# Shaping a nanobody for an Armatimonadota kinase

This site posed a problem of mixed chemistry: acidic and basic side chains lay among hydrophobic patches, and a binder had to cover the greasy parts without stranding a charge. The target was a non-specific serine/threonine protein kinase from an Armatimonadota bacterium, possibly just one domain of it.

Target sequence: MDYQDDVVELRIPRKPEYVSVARLAVSGIAGRMDFSYDEVEDIKLAMGEACTSAMKDVAPEFAASPLTVRYEREAQRLTIEVINPGGARSTSKAPESLPPDEPISRLLMEVLMAEVDVFEDADRNLHVRMVKYASREDE

Starting nanobody: EVQLVESGGGLVQAGGSLGLSCSASGLPFSKNEAGWYRQAPGKQREFVARILSSGTINYADTVKGRFTISRDNAKNTVYLQMNSLKPEDTAVYYCSSIVGLYLRYWGQGTLVTVSS

Predicted starting complex, target first:
Amino acid sequence: MDYQDDVVELRIPRKPEYVSVARLAVSGIAGRMDFSYDEVEDIKLAMGEACTSAMKDVAPEFAASPLTVRYEREAQRLTIEVINPGGARSTSKAPESLPPDEPISRLLMEVLMAEVDVFEDADRNLHVRMVKYASREDE
Amino acid sequence: EVQLVESGGGLVQAGGSLGLSCSASGLPFSKNEAGWYRQAPGKQREFVARILSSGTINYADTVKGRFTISRDNAKNTVYLQMNSLKPEDTAVYYCSSIVGLYLRYWGQGTLVTVSS
């Protein structure tokens, strides 16, 4: 039973074709929880955006470093972290130099997930952490 | 357009206190990690404190127990209360936030000088 252990980590190459592996994993995990079909699709979409975003503007020294996708399952809560060893990109650039869809991607994730945090850990790995609550668990 | 504006820097005696603030436009601190970094002359910029959108707070070990970060979402402002200041706290203090999913933005900085 994976209910009691509740953590799965994947390492995926920084190539868009491997996001489907992360989607398959989250489908399997979320499918065992009391999420609706639409909620599972929302989770997959939000996680996919985080992975795809983590593949943009990567410093050359991190191009071969995989992303880690961490899934933590609790009774009524699924936590997903996309962990990027490349860190946050520092910018003072004008808005025209920024990726044009970056604010939209964050806004989409906030609509789909109950909680979204973006932060760097002590080793300067960038975390995009999302949380979804199972709405029917108490029934 | 994202803009972070620090204020509250100045000269203070060792053992004293000073409060910094950072006002933001173009991003809500309620939805973005925000924090403080500092750079002393001749040194690299170092982490001081951060507050996540969830409210989780982290401090550098060198400031724990002396500095307090807080946030006022209604004013879109992040604060750093610095107590028991030491000469080694002398630095330019920068407000910073991660915008969107991976872009870190910086303010222009405010100078804090702690005299012995």

All structures and outcomes here came from computation, and none from an assay. Numbering runs sequentially along each chain, without an antibody scheme. Every swap was made in the binder's current best design, called the parent.

In the starting model, CDR1 touched the target helix carrying Arg106, and CDR2 met the strand around target Asp117. CDR3 reached across that helix, the strands and the loop containing target Arg89.

## Mutant 1

The swaps were lysine 31 to tyrosine (CDR1), serine 53 to methionine (CDR2), and valine 99 to arginine and leucine 103 to glycine (CDR3). Lys31's backbone had hydrogen-bonded to target Arg106, and Ser53 to target Val116 and Asp117. Val99 had grazed target Glu102, while Leu103 had packed against target Arg89 and Leu98.

The computed guess was that this set greatly weakened binding. Arg99 gained a salt bridge to target Glu102, and Met53 lay against target Glu110 and Val116. Losing Leu103's packing and binder Gly100's bond to target Arg106 may have outweighed both.

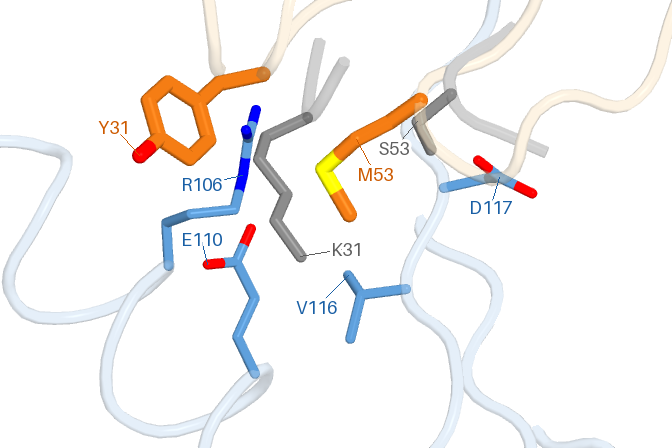
Serine 53 to methionine and lysine 31 to tyrosine near target Arg106, Glu110, Val116 and Asp117, with old side chains gray, new ones orange and target residues blue. Each close-up shows one of several predicted models, with close polar atoms joined by dashes; the discussion ignores those that don't recur across predictions.

## Mutant 2

Arginine 50 to leucine (CDR2) came with leucine 101 to phenylalanine (CDR3). Arg50 had bonded to the backbone of target Glu120, and Leu101 had nestled among target Ser53, Glu102, Ser105, Arg106 and Met109.

The pair sharply weakened predicted binding, leaving no reliable pose. Leucine could not supply Arg50's hydrogen bond, and a ring may have been too large at 101.

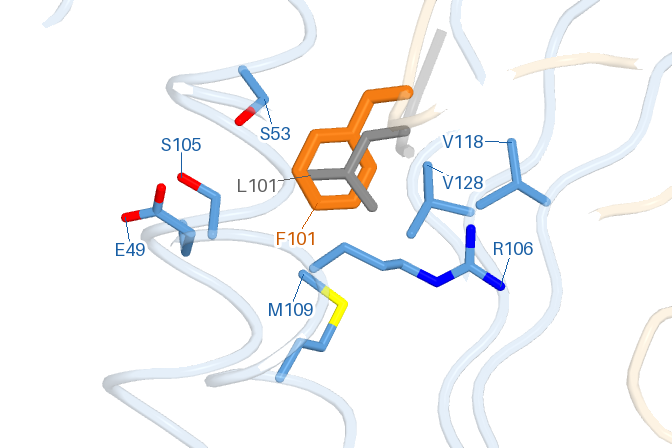
Leucine 101 to phenylalanine among target Ser53, Ser105, Arg106 and Met109.

## Mutant 3

This mutant combined asparagine 32 to tyrosine (CDR1) with arginine 104 to phenylalanine (CDR3). Asn32 had only brushed target Arg106. Arg104 had made a salt bridge to target Glu120 and backbone bonds to target Arg89 and Thr91.

The modelled verdict was reduced binding. Tyr32 packed against target Arg106, and Phe104 kept the backbone bonds and touched target Ala88. The lost salt bridge was a plausible cost.

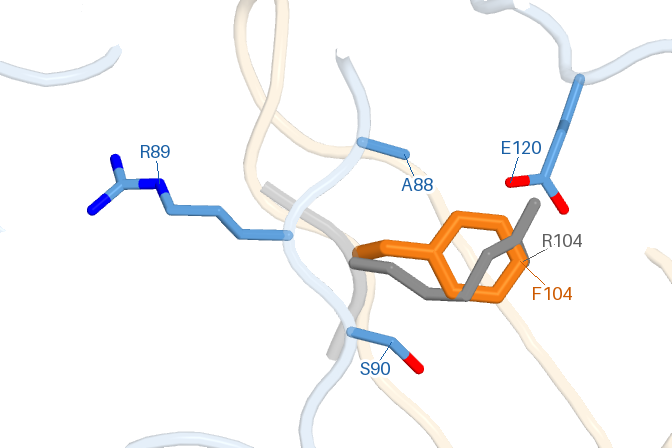
Arginine 104 to phenylalanine beside target Ala88, Arg89 and Glu120.

## Mutant 4

CDR3 took glycine 100 to glutamate, leucine 101 to valine, tyrosine 102 to phenylalanine and tyrosine 105 to phenylalanine. Gly100 had bonded to target Arg106, next to Leu101's pocket. Tyr102 had engaged target Asp57, Arg89 and Glu102, and Tyr105 target Thr91.

These swaps were expected to weaken the complex greatly. Phe105 spread its contacts, but Val101 packed only against target Arg106, and the bonds from positions 100 and 102 to target Arg106 and Asp57 disappeared. An underfilled pocket probably contributed, as might placing Glu100 against the acidic target Glu102.

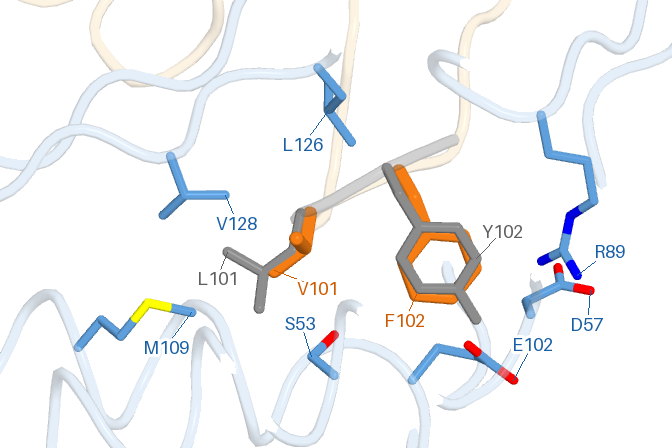
Leucine 101 to valine and tyrosine 102 to phenylalanine near target Asp57, Arg89, Glu102 and Met109.

## Mutant 5

Asparagine 32 to tyrosine was paired with valine 99 to tryptophan. The old residues had only skimmed target Arg106 and Glu102, respectively.

The computed guess was stronger binding, and this mutant became the parent. Tyr32 packed against target Arg106, Trp99 covered target Glu102 and Pro103, and binder Leu101 reached target Val128. The rings probably buried surface that smaller residues had left open. Tyr32's presence here also pointed to Phe104 as mutant 3's liability.

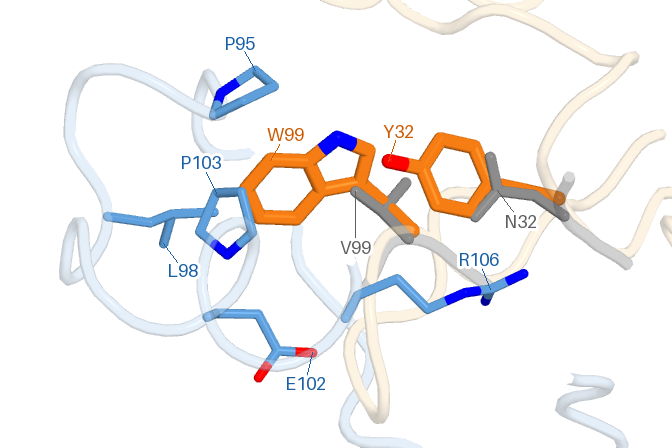
Valine 99 to tryptophan and asparagine 32 to tyrosine by target Glu102, Pro103 and Arg106.

## Mutant 6

The swaps were glycine 26 to phenylalanine (CDR1), leucine 52 to methionine (CDR2), tyrosine 102 to methionine and tyrosine 105 to alanine. Gly26 had no lasting contact. Leu52 had touched target Asp117 and Phe119, Tyr102 target Asp57 and Arg89, and Tyr105 target Thr91.

Together they weakened predicted binding. Phe26 and Ala105 made no stable contact, Met52 kept only target Phe119, and Met102 only the backbone bond to target Arg89. Several small losses may have added up.

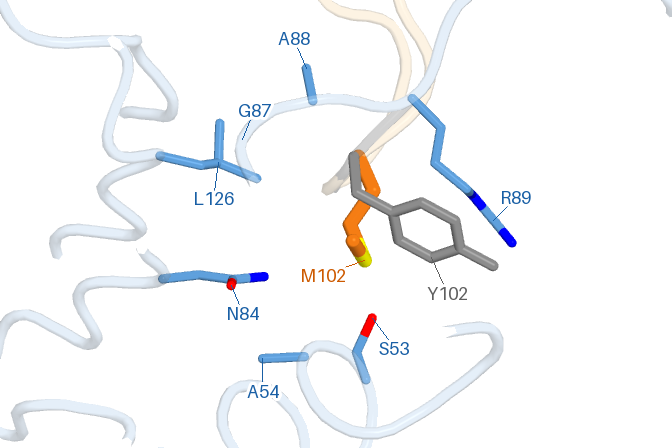
Tyrosine 102 to methionine near target Ser53, Ala88, Arg89 and Leu126.

## Mutant 7

Lysine 31 to arginine came with serine 53 to alanine. Lys31's backbone had bonded to target Arg106, and Ser53 to target Val116 and Asp117.

The modelled verdict was improved binding, and both swaps were carried forward. Arg31 bridged target Glu102 and Glu110, while Ala53 held target Asp117 through its backbone. Reaching both acids plausibly repaid the lost hydroxyl and the closeness of target Arg106's like charge.

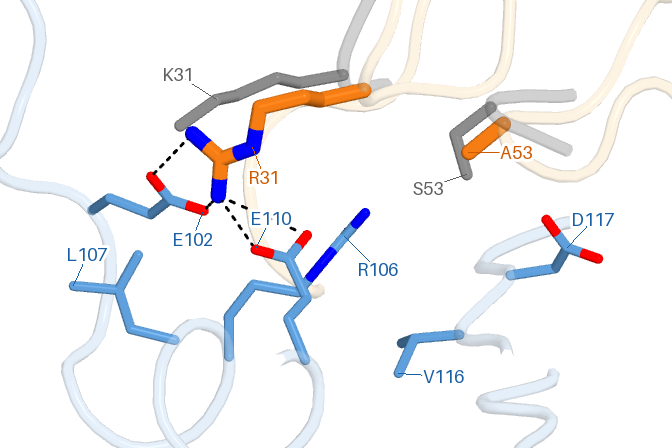
Lysine 31 to arginine and serine 53 to alanine near target Glu102, Arg106, Glu110 and Asp117.

## Mutant 8

This mutant carried tryptophan 99 to valine and tyrosine 102 to phenylalanine. Trp99 had covered target Glu102 and Pro103, and Tyr102 had touched target Asp57 and Arg89.

The pair was expected to leave the complex about as stable, so the parent stayed. Phe102 kept tyrosine's contacts, suggesting a dispensable hydroxyl. Val99 lost touch with the target, and the contacts did not explain why that cost so little.

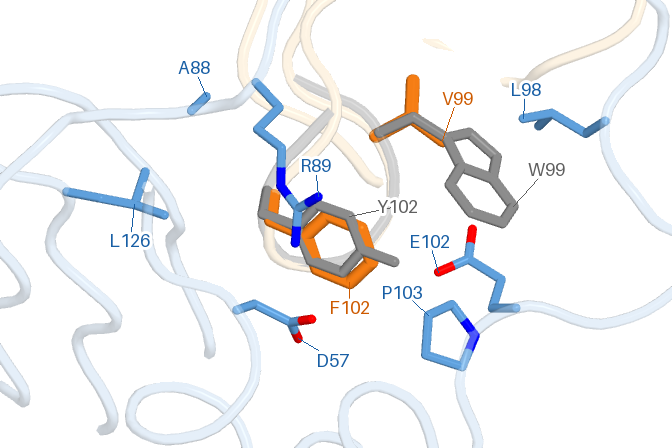
Tyrosine 102 to phenylalanine and tryptophan 99 to valine near target Asp57, Arg89, Glu102 and Pro103.

## Mutant 9

Serine 54 to glutamate (CDR2) joined arginine 104 to glutamine. Ser54 had hydrogen-bonded to target Asp117, and Arg104 had paired with target Glu120.

The computed guess was much weaker binding, with no trustworthy pose. Neutral glutamine could not form the salt bridge, a possible cause that echoed mutant 3.

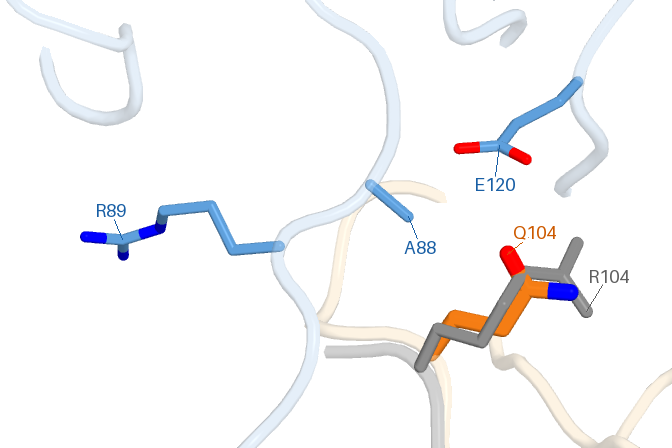
Arginine 104 to glutamine, laid onto the parent's pose, near target Ala88, Arg89 and Glu120.

## Mutant 10

The swaps were tyrosine 32 to aspartate and leucine 101 to isoleucine. Tyr32 had bonded to target Glu102 and lain against target Arg106. Leu101 had packed against target Arg106, Met109 and Val128.

They weakened predicted binding, even though Asp32 formed a salt bridge with target Arg106. Ile101 touched target Glu102 and Met109 but no longer packed against Arg106 or Val128. Its earlier branch point may have suited the pocket less well.

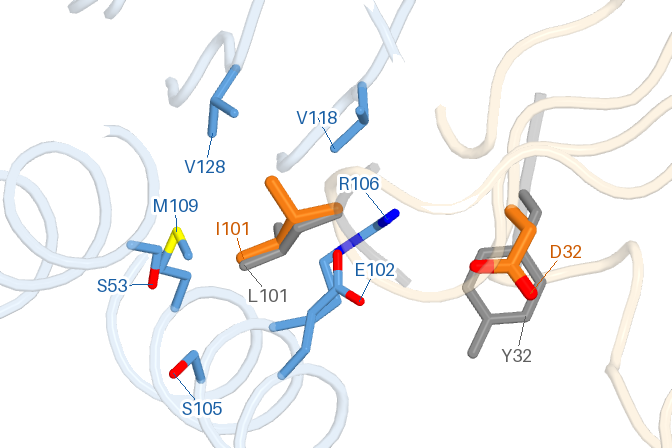
Leucine 101 to isoleucine and tyrosine 32 to aspartate near target Glu102, Arg106, Met109 and Val128.

## Mutant 11

Tyrosine 32 to tryptophan accompanied leucine 103 to proline. Tyr32 had engaged target Glu102 and Arg106, while Leu103 now only grazed target Arg89 and Pro100.

The modelled verdict was greatly reduced binding, and the pose was uncertain. Proline may have distorted the backbone between binder residues 102 and 104, both bonded to target Arg89, though Trp32 could also have been responsible.

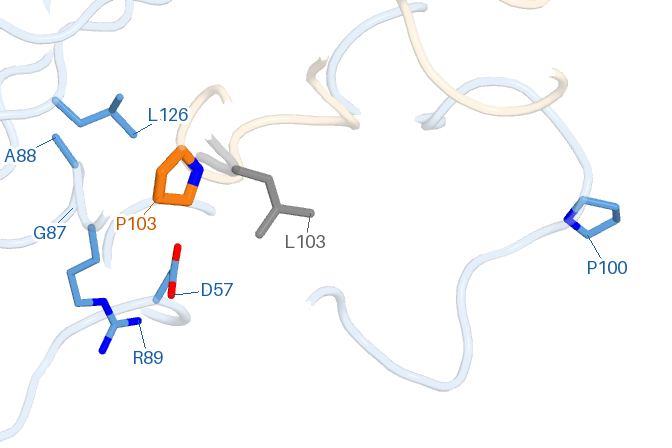
Leucine 103 to proline near target Ala88, Arg89 and Pro100.

## Mutant 12

Glycine 100 to valine came with leucine 101 to isoleucine. Gly100's backbone had bonded to target Arg106, and Leu101 had filled the adjoining pocket.

The pair was expected to weaken the complex. Val100 lost that bond and packed against target Glu102, which binder Trp99 no longer covered. Ile101 sat only loosely. As in mutant 4, a side chain at 100 may have disturbed the turn.

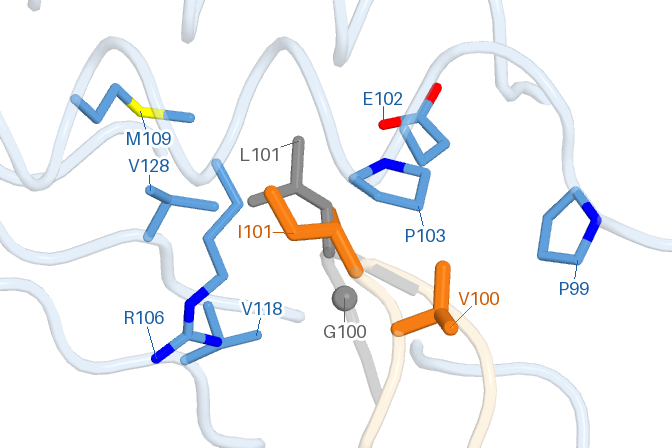
Leucine 101 to isoleucine and glycine 100 to valine near target Glu102, Arg106, Met109 and Val128.

## Mutant 13

This mutant combined arginine 31 to isoleucine with tyrosine 102 to glycine. Arg31 had bridged target Glu102 and Glu110, and Tyr102 had rested on target Asp57.

The computed guess was weaker binding. Both positions kept only their backbone bonds, and binder Ile98 lost target Val118. The missing charge, the missing ring or both probably mattered.

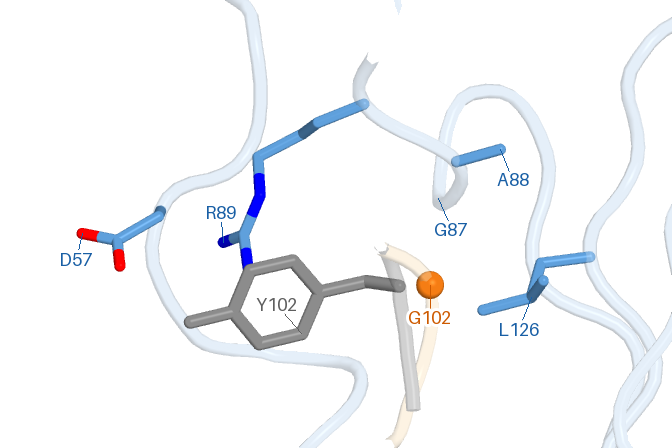
Tyrosine 102 to glycine near target Asp57, Arg89 and Leu126.

## Mutant 14

The swaps were tyrosine 32 to asparagine, tryptophan 99 to valine, leucine 103 to aspartate and arginine 104 to phenylalanine. Tyr32 and Trp99 had covered target Arg106, Glu102 and Pro103. Leu103 had brushed target Arg89, and Arg104 had bridged to target Glu120.

The set severely weakened predicted binding, and no dependable pose emerged. Undoing mutant 5 while removing the salt bridge likely took away too much at once.

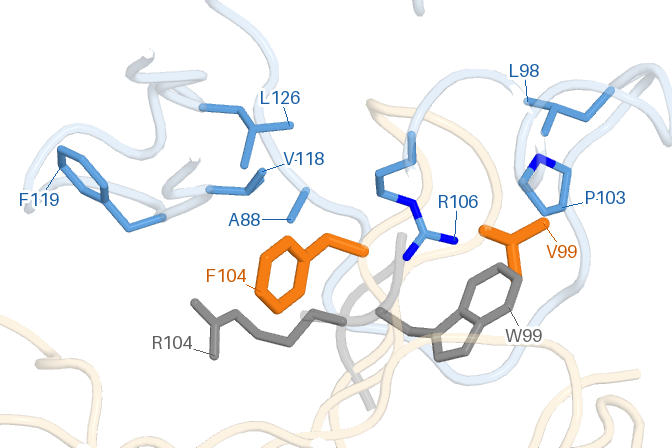
Arginine 104 to phenylalanine and tryptophan 99 to valine near target Ala88, Leu98, Pro103 and Phe119.

## Mutant 15

This mutant took alanine 53 to phenylalanine, leucine 101 to valine, tyrosine 102 to arginine and tyrosine 105 to phenylalanine. Ala53 had bonded to target Asp117, and Leu101 had reached target Val128. Tyr102 had lain against target Asp57, and Tyr105 against target Thr91 and Lys93.

The modelled verdict was much reduced binding. Yet Arg102 bridged target Asp57 and Glu102, and both phenylalanines added packing. Val101 fell short of target Val128, but otherwise the contacts explained little.

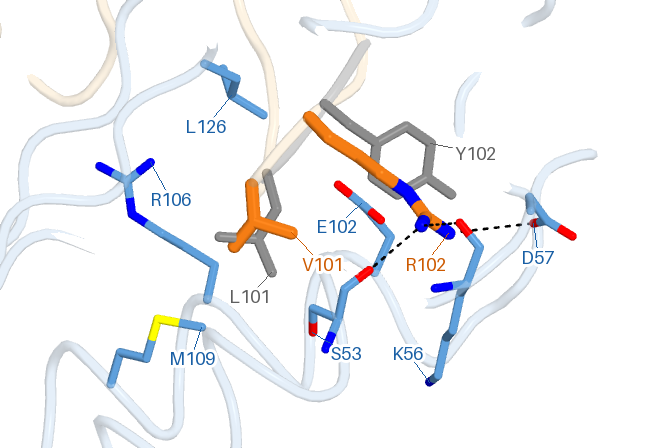
Leucine 101 to valine and tyrosine 102 to arginine near target Asp57, Glu102, Arg106 and Met109.

## Mutant 16

The swaps were tyrosine 32 to arginine, alanine 53 to leucine, serine 54 to asparagine and arginine 104 to glutamate. Tyr32 had touched target Glu102 and Arg106, Ala53 and Ser54 target Asp117, and Arg104 target Glu120.

They were expected to weaken the complex greatly, and the model could not place the binder reliably. Repulsion was a plausible cause, since Arg32 would have faced target Arg106 and Glu104 would have faced target Glu120.

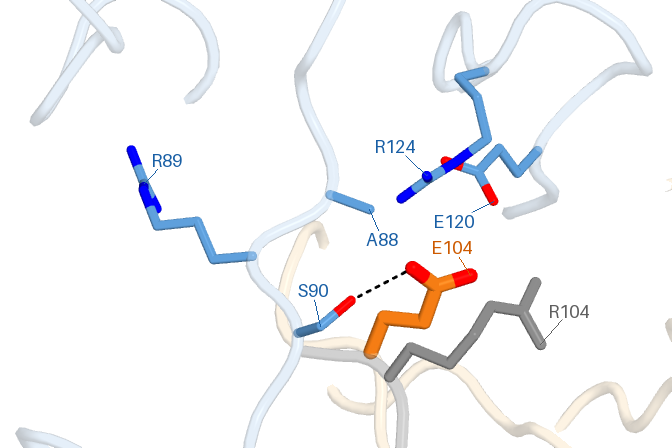
Arginine 104 to glutamate near target Arg89, Glu120 and Arg124.

## Mutant 17

CDR3 took isoleucine 98 to glutamate and leucine 103 to tryptophan. Ile98 had packed against target Ala88, Val118 and Phe119, while Leu103 had skimmed target Arg89 and Pro100.

The computed guess was far weaker binding, without a convincing pose. Burying a carboxylate in Ile98's hydrophobic patch was the likeliest cause, though neither swap was tested alone.

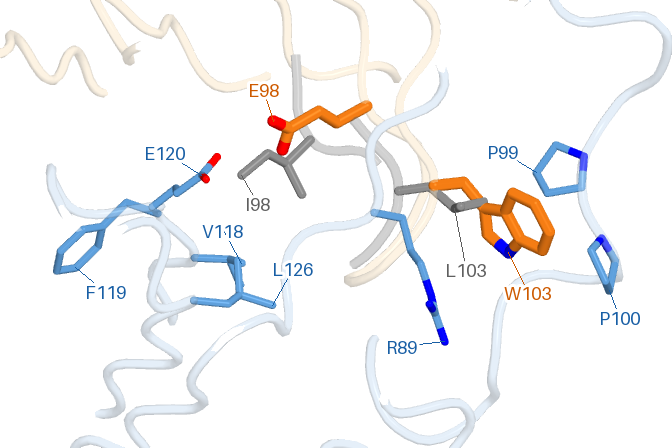
Leucine 103 to tryptophan and isoleucine 98 to glutamate near target Arg89, Pro100, Val118 and Phe119.

## Mutant 18

The swaps were glutamate 33 to alanine (CDR1), serine 54 to glutamate, leucine 103 to tryptophan and tyrosine 105 to valine. Glu33 had grazed target Val118 and Phe119, and Ser54 had bonded to target Asp117. Leu103 had brushed target Arg89 and Pro100, and Tyr105 had rested on target Thr91 and Lys93.

The set improved predicted binding and was kept. Trp103 packed against target Arg89, Leu98, Pro99 and Pro103 and bonded to target Ser97's backbone. Glu54 bridged to target Arg129 despite nearby Asp117, Val105 met target Leu98, and Ala33 removed a charge beside hydrophobic residues. Any of these may have helped. The result also implicated Gln104 in mutant 9 and Glu98 in mutant 17.

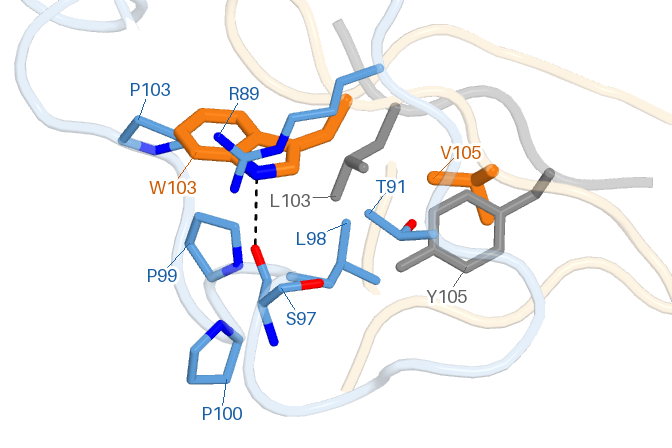
Leucine 103 to tryptophan and tyrosine 105 to valine near target Arg89, Ser97, Leu98, Pro99 and Pro103.

## The best design

Mutant 18, built on mutants 5 and 7, was the best overall. It had a confidently modelled interface and far better predicted binding than the start.

Final sequence: EVQLVESGGGLVQAGGSLGLSCSASGLPFSRYAAGWYRQAPGKQREFVARILAEGTINYADTVKGRFTISRDNAKNTVYLQMNSLKPEDTAVYYCSSIWGLYWRVWGQGTLVTVSS

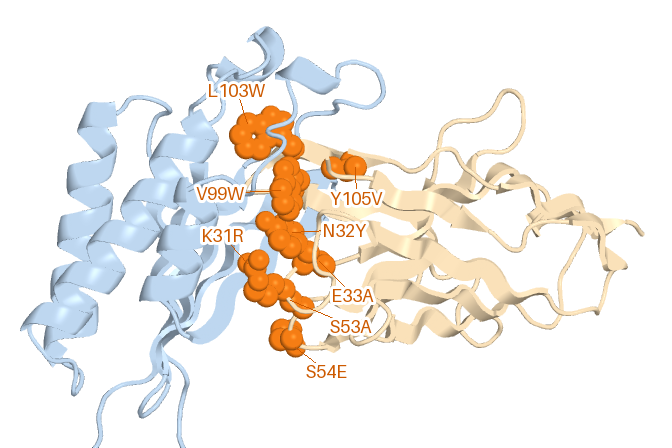
The final complex, with the target pale blue, the binder pale orange and side chains that differ from the start as orange spheres.

## What this target wanted

Because swaps always came in groups, single-position preferences remained inferences. The predictions favored a CDR3 core of hydrophobic Ile98 on target Val118 and Phe119, flexible Gly100, Leu101 against target Arg106 and Met109, and positive Arg104 opposite target Glu120. A ring at 102 seemed useful, as did backbone pairing with target Arg89.

Around that core, they favored Arg31 between target Glu102 and Glu110, Tyr32 on target Arg106, a small residue at 53 and Glu54 near target Arg129. Tryptophans at 99 and 103 suited the target's proline-rich loop, although Trp99 appeared replaceable.

They disfavored an acid at 98, a side chain at 100, reshaping Leu101, proline or glycine at 103, and removing Arg104's charge. New salt bridges did not rescue mutants that also disturbed the core.